Scientist: The target is a methylmalonyl-CoA mutase protein from Nitrososphaerota, possibly a single domain, and the binder is an 83-residue minibinder.

Target sequence: MKQKAQTRNIKILVAKLGLDGHDRGALVLCRAFRDAGMEVIYSGLFATPERVAQIAEDEDVDAIAMSLLNGAHGTLFPRVVKALKKKKINDVLVVGGGVIPEIDHKDLIKAGVDHVFGPGTPLPTIIDHINTGVAKLRKI

Starting binder: SEEEIERFLERLRRRLMEGVERMRRRGRRASARVRYDPSMGRYTVNIYLVDPSSSGQIQPHTVRAESMEEIEELAMELIEELQ

This is the structural model for those sequences.
Amino acid sequence: MKQKAQTRNIKILVAKLGLDGHDRGALVLCRAFRDAGMEVIYSGLFATPERVAQIAEDEDVDAIAMSLLNGAHGTLFPRVVKALKKKKINDVLVVGGGVIPEIDHKDLIKAGVDHVFGPGTPLPTIIDHINTGVAKLRKI
Amino acid sequence: SEEEIERFLERLRRRLMEGVERMRRRGRRASARVRYDPSMGRYTVNIYLVDPSSSGQIQPHTVRAESMEEIEELAMELIEELQ
Repeated sequence: MKQKAQTRNIKILVAKLGLDGHDRGALVLCRAFRDAGMEVIYSGLFATPERVAQIAEDEDVDAIAMSLLNGAHGTLFPRVVKALKKKKINDVLVVGGGVIPEIDHKDLIKAGVDHVFGPGTPLPTIIDHINTGVAKLRKI
Repeated sequence: SEEEIERFLERLRRRLMEGVERMRRRGRRASARVRYDPSMGRYTVNIYLVDPSSSGQIQPHTVRAESMEEIEELAMELIEELQ
């Protein structure tokens, strides 16, 4: 099936991973990203990393913002990256946030997470980093 | 086959980059992306532009098709229209 050209805004998947039931912060991110002009897909609660990668593929997203408050980031964030690589998706910006100790940031970057935001990072800073990162990753 | 798809995507990307480089020589910020989704059997091409009138907002222009011939036709029409 042939589809005509569409002009759109960049698309971001906001992902809540694992057994973290705290969705208020993720919904605030969704609203802020929409207000900044992004098209936003929300994973729903309790998404697996493989489900996140599948949604990212199906929706053709430009970025994934992963949010965790329960400390499982060391396992779950790298699994998202692995699932994307298995699908040969190497050009989607992957960022993480939540309660993530600074000592863990280097390990997440080594695992292929593009950036990790510390607690209390202002929303405009997060949005600016995402826009800049997508432009850089897409070589715009 | 997977190998045939990868070769096609590489060739299409190179063709699109010729048009992107023409836009860049005129001072425009632009790029191109090609992909295939095997679960949907669908090709997607994005041409990213930055609209100077919108304070640098990234604007993806997207075409999709299920065959190599169709996606190549749509993508080449798109890149030429955006010149």

Where do they meet?

Colleague: The binder's third strand pairs with the target's N-terminal strand at Q6 and R8. Its other two strands face the target's acidic E57, D58, D60, D62 and D91, and its C-terminal R138 to I140. Nothing here is measured: structures and outcomes alike are computed. Each design is compared with the parent, the best design so far.

Scientist: What does D37E do on the binder's first strand?

Colleague: D37 rests against target E57, close to the negative charges of both E57 and D58. Glutamate is expected to leave affinity about the same. It lies near target D60 instead, probably trading one repulsion for another, so the parent stays.

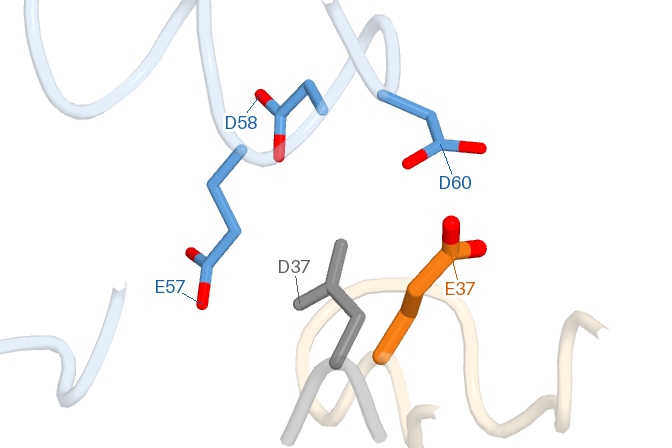
D37E beside target E57, D58 and D60, with the old side chain gray, the new one orange and target residues blue. Throughout, dashed lines are the polar contacts of just the one model drawn; the text goes by what most predictions agree on, which may be fewer bonds.

Scientist: And R64K, on the third strand?

Colleague: R64 forms a salt bridge with target D60 but also sits near the target's positive R8 and K11. Predicted affinity holds steady, and R64 stays. Lysine makes a backbone hydrogen bond with target Q3, and losing an attraction along with the repulsions may even out.

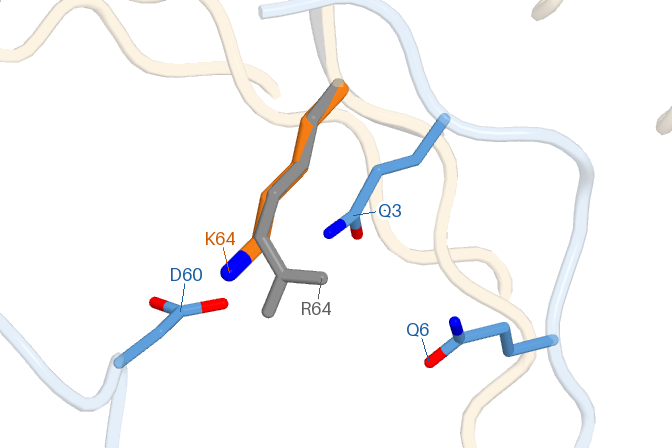
R64K with target Q3, Q6 and D60.

Scientist: What about removing a charge from the second helix with E70Q?

Colleague: E70 only grazes target M1 and K2. No real change in affinity is expected, so the edit is dropped. Glutamine is just as peripheral, which suggests this charge contributes little.

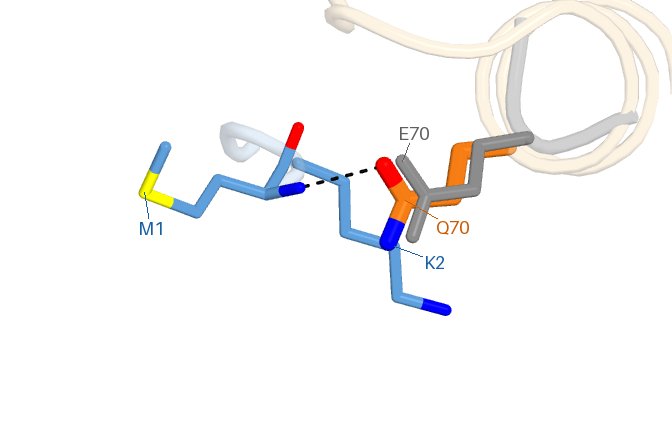
E70Q near target M1 and K2.

Scientist: How does Q59R fare on the third strand?

Colleague: Q59 makes only marginal contact with target R8. The edit is expected to enhance affinity, and this design becomes the parent. R59 hydrogen-bonds to target N9, and binder N46 gains a bond to target R8, although binder R29 loses its bond to the target's I140 backbone. The longer side chain may help fasten the paired strands.

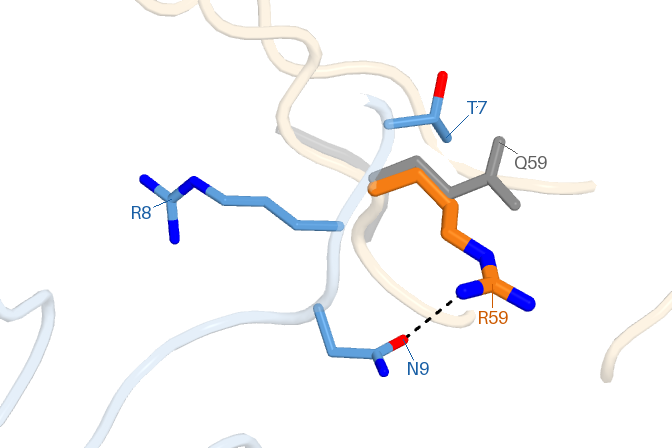
Q59R alongside target T7, R8 and N9.

Scientist: What happens with Y48R, on the second strand?

Colleague: Y48 hydrogen-bonds to target D62 and R138 and lies against R138 and I140. Arginine is expected to reduce affinity sharply, so tyrosine stays. The complex cannot be modelled reliably, leaving its contacts unknown. Plausibly, the edit removes a flat packing surface and puts a positive charge beside target R138.

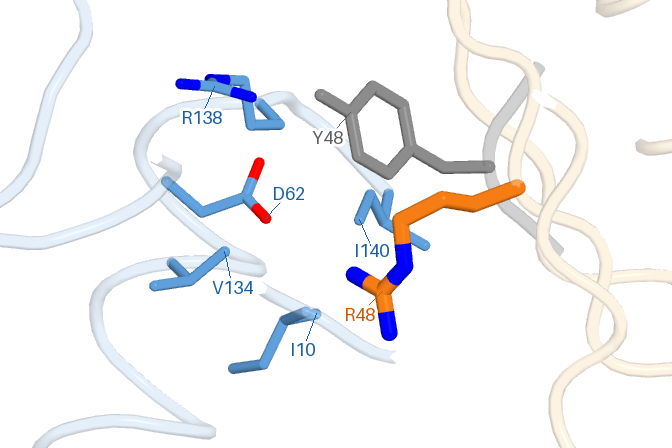
Y48R laid onto the parent's pose, among target I10, D62, V134, R138 and I140.

Scientist: And P60W, on the third strand?

Colleague: P60 shares a backbone hydrogen bond with target R8 and nestles against R8, N9 and I10. A large reduction in affinity is expected, and the parent is unchanged. No trustworthy binding arrangement emerges, so it is only an inference that tryptophan is too bulky here.

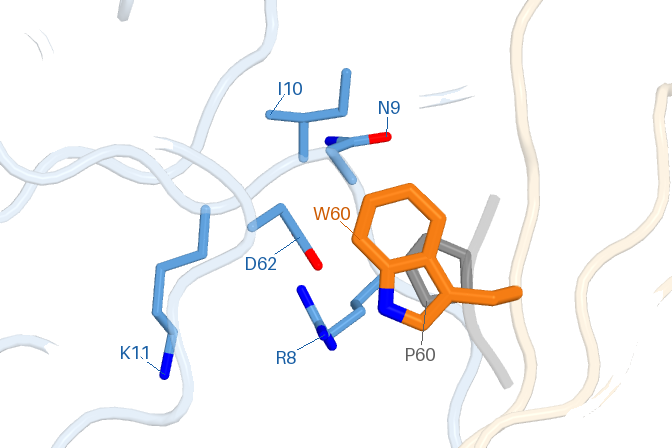
P60W with target R8, N9, I10, K11 and D62.

Scientist: What does R33I do on the first strand?

Colleague: R33 forms salt bridges with target D60 and D91 and leans on D91 and the like-charged R138. Affinity is predicted to be about the same, and R33 remains. Isoleucine keeps the packing against target R138, while binder R35 picks up a salt bridge to D91 and binder R42 bonds to the target's D58 backbone, perhaps compensating.

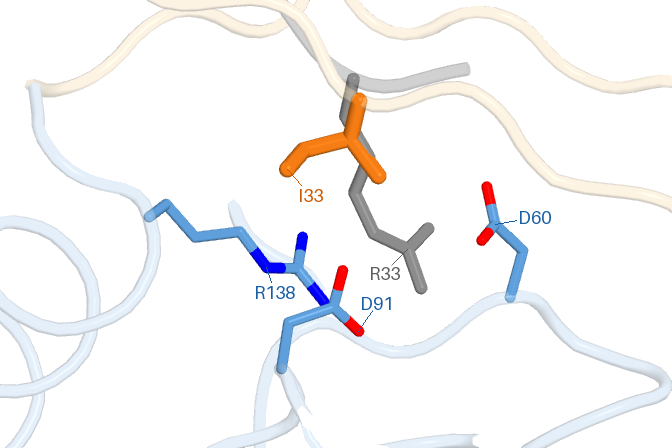
R33I beside target D60, D91 and R138.

Scientist: Back at binder position 60, what about P60V?

Colleague: The parent's proline still touches target R8, N9 and I10. Valine is expected to enhance affinity greatly and is carried forward. It keeps the backbone bond and packing with target R8 alone. Binder R64 gains a salt bridge to target D60, while binder N46 and T62 lose bonds to R8. These contacts hardly explain so large a gain, but a small, beta-branched residue may suit the strand better than proline or bulky tryptophan.

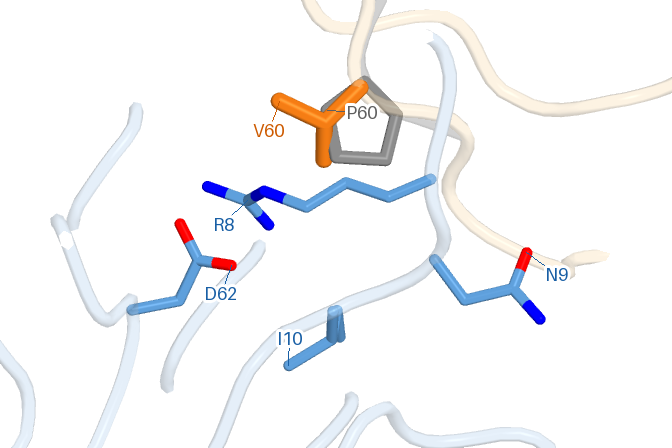
P60V with target R8, N9, I10 and D62.

Scientist: What does A30V bring to the first strand?

Colleague: A30 scarcely reaches target K139 and I140. Expected affinity hardly moves, so alanine stays. Valine is equally remote, probably leaving its extra carbons little to do, although binder Y48 gains packing against target D62.

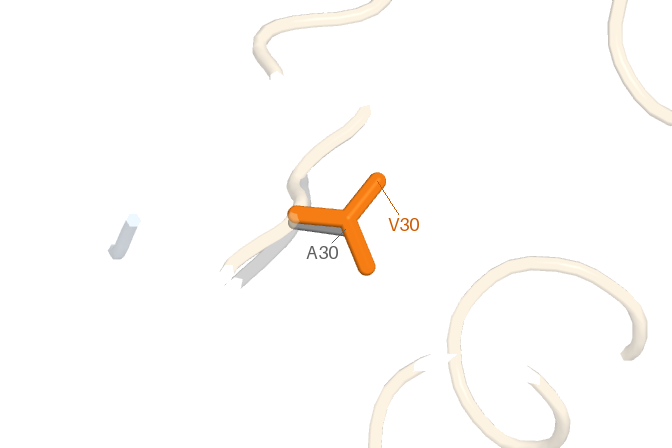
A30V, with no target residue near enough to draw.

Scientist: And M40K, in the loop after that strand?

Colleague: M40 lies against target D58. The edit is predicted to be neutral for affinity and is not kept. Lysine forms a salt bridge with D58, which may merely repay the lost packing and the cost of shedding water.

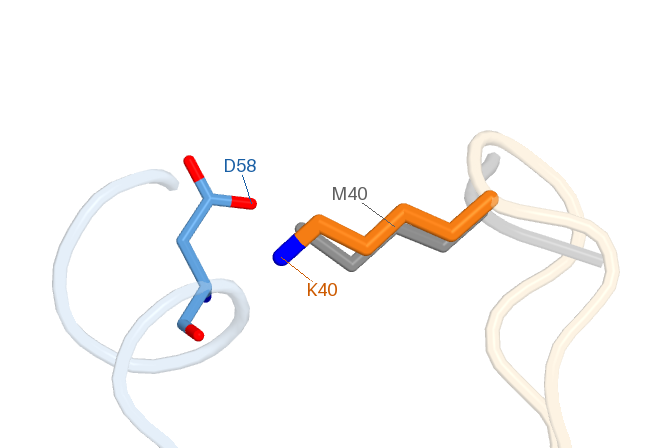
M40K next to target D58.

Scientist: How about T62V, on the third strand?

Colleague: T62 pairs with target Q6 through the backbone. Modelled affinity is essentially unchanged, and threonine stays. Valine preserves that bond, as a similarly shaped residue might, though binder R64 loses its salt bridge to target D60.

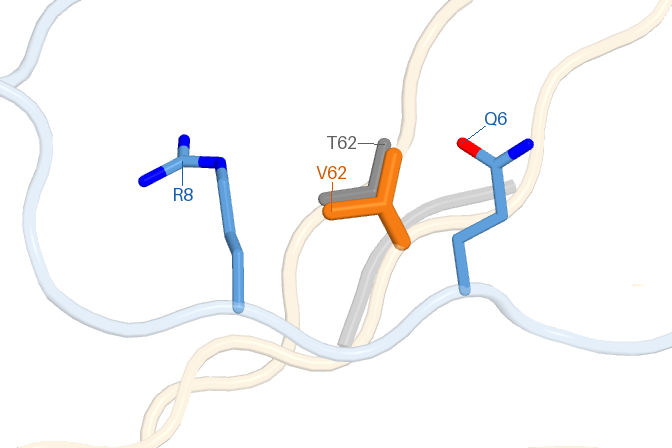
T62V alongside target Q6 and R8.

Scientist: What follows from R33N?

Colleague: R33 still bridges target D60 and D91 and packs against D91 and R138. Asparagine is expected to reduce affinity greatly and is rejected. It hardly reaches D91 or R138. Binder R35 again picks up D91, but binder R35, D37 and M40 lose contacts with target E57 and D58. Since isoleucine is tolerated, albeit in an earlier parent, nonpolar packing may matter more here than charge.

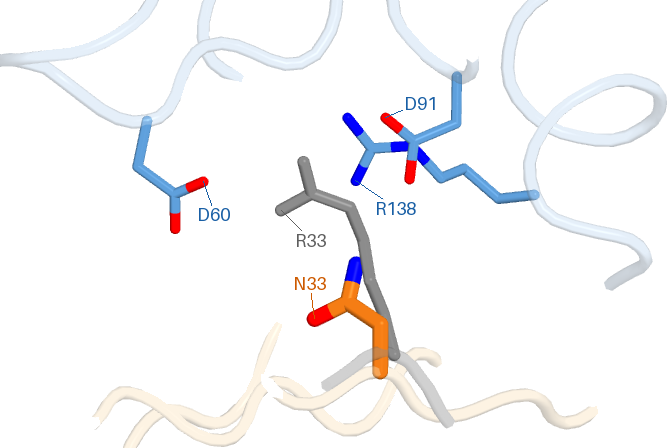
R33N beside target D60, D91 and R138.

Scientist: And N46L, on the second strand?

Colleague: In this parent, N46 hydrogen-bonds to target D60. The edit is expected to reduce affinity, so asparagine stays. Leucine only brushes target R8, and salt bridges from binder R33 to target D60 and from binder E2 to target K88 disappear. Despite a new bond from binder Q57 to the target's A36 backbone, losing a polar partner for D60 seems costly.

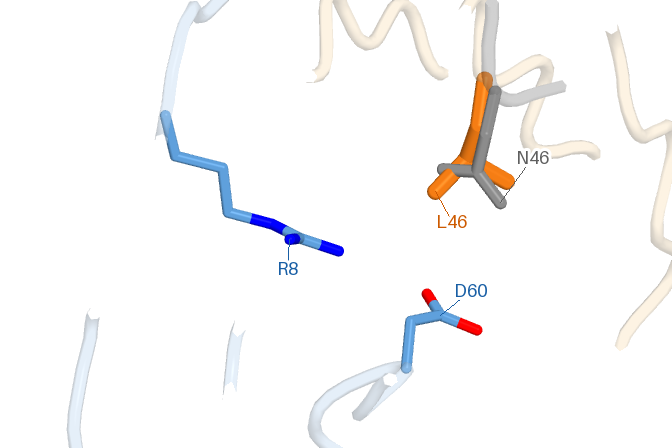
N46L with target R8 and D60.

Scientist: What does D37N do?

Colleague: D37 still sits against target E57, near the charges of E57 and D58. Enhanced affinity is expected, making this design the parent. N37 keeps the packing and hydrogen-bonds to D58. Contacts also shift at target R138, which gains a bond from binder A32 and loses one from Y48. The amide probably helps by removing a repulsion that glutamate only relocates.

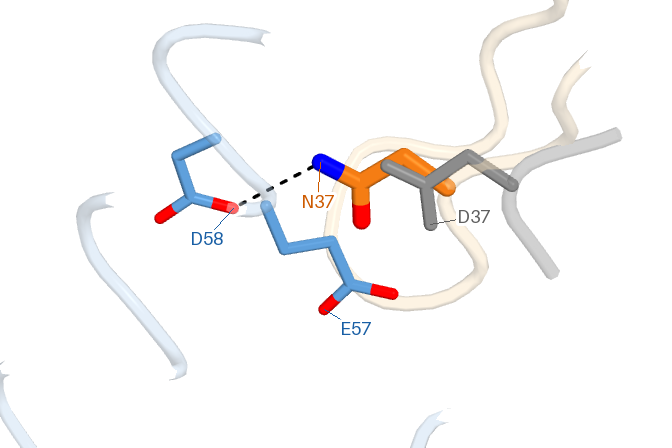
D37N beside target E57 and D58.

Scientist: How does V50K fare on the second strand?

Colleague: V50 just skims target I140. Predicted affinity is much the same, and the parent stands. Lysine packs against I140, but binder Y48 stops doing so, and binder E73 and L74 let go of target K2. Gains and losses may cancel.

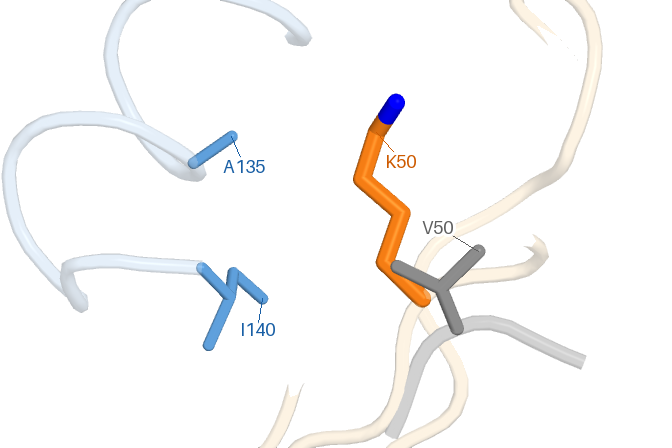
V50K near target A135 and I140.

Scientist: What about N37R, facing those acidic residues?

Colleague: N37 touches target E57 and bonds to D58. Arginine is expected to reduce affinity by a wide margin, so asparagine stays. R37 replaces those contacts with a bond to the E57 backbone, and the shifts around target R138 reverse. The contacts do not fully explain the size of the drop, but fit appears to matter more than opposite charge.

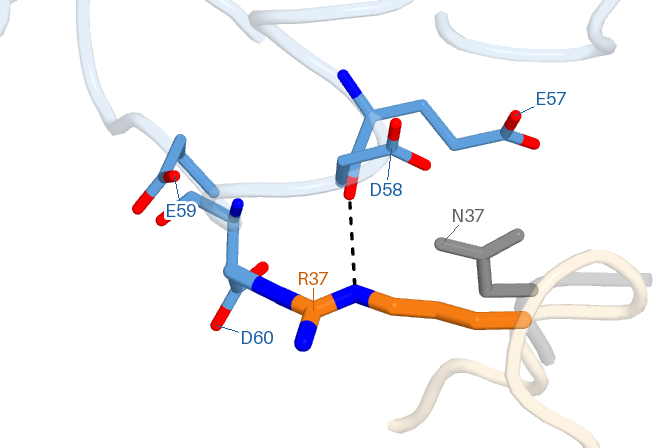
N37R with target E57, D58, E59 and D60.

Scientist: And E2A, in the first helix?

Colleague: E2 forms a salt bridge with target K88. Little difference in affinity is expected, and the edit is left out. Alanine makes no lasting contact, suggesting that this bridge is dispensable, as exposed ones often are.

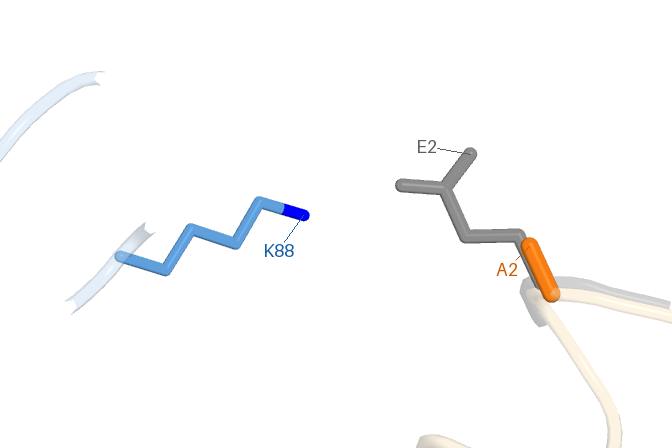
E2A near target K88.

Scientist: What comes of I58L, on the third strand?

Colleague: I58 sits against the target's nonpolar I10, A135 and I140. Leucine is predicted to give similar affinity, so isoleucine remains. It touches the same residues, and the patch seems to accept either branching pattern.

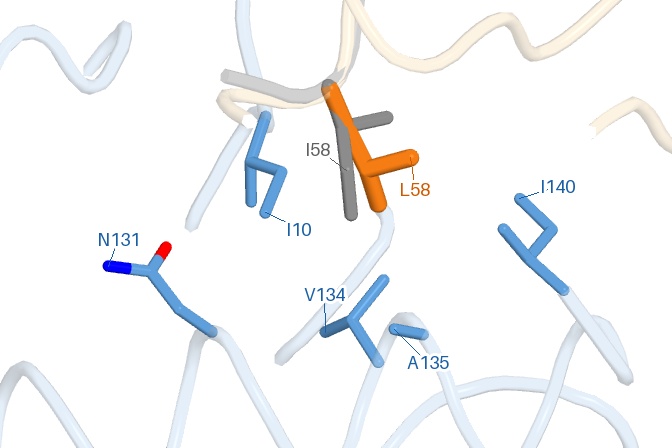
I58L among target I10, N131, V134, A135 and I140.

Scientist: And R24W, in the first helix?

Colleague: R24 hydrogen-bonds to the backbone of target K139. Affinity is expected to stay roughly level, and the parent is retained. Tryptophan finds no stable partner, and binder A32 and R33 lose bonds to target R138 and D60 respectively, so these bonds may contribute little.

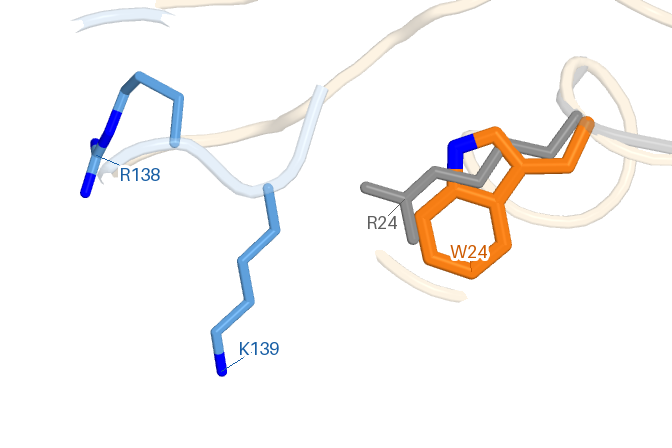
R24W near target R138 and K139.

Scientist: Which design comes out best overall?

Colleague: The one carrying D37N/Q59R/P60V. Together these edits are expected to enhance affinity greatly over the start, and the interface is modelled with confidence.

Final binder: SEEEIERFLERLRRRLMEGVERMRRRGRRASARVRYNPSMGRYTVNIYLVDPSSSGQIRVHTVRAESMEEIEELAMELIEELQ

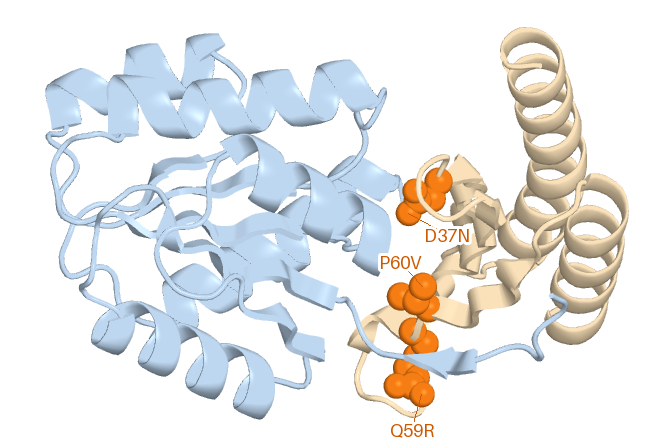
The whole final complex, with the target pale blue, the binder pale orange and the D37N/Q59R/P60V side chains as orange spheres.

Scientist: So what does this target want from a binder?

Colleague: The predictions favor a strand that pairs with target Q6 and R8, with valine at binder position 60 rather than proline or tryptophan. Beside it, they favor arginine at 59 to reach target N9, while isoleucine or leucine at 58 covers the nonpolar patch. Tyrosine at binder position 48 links target D62, R138 and I140, and arginine there is strongly disfavored.

Against the target's acidic face, they favor neutral hydrogen-bonding asparagines at binder positions 37 and 46, and a side chain at 33 that can pack against target R138, such as arginine or isoleucine. They argue against an acid or arginine at 37, leucine at 46 and asparagine at 33. Adding or removing an outlying salt bridge, as at binder positions 40 and 2, changes predicted affinity little.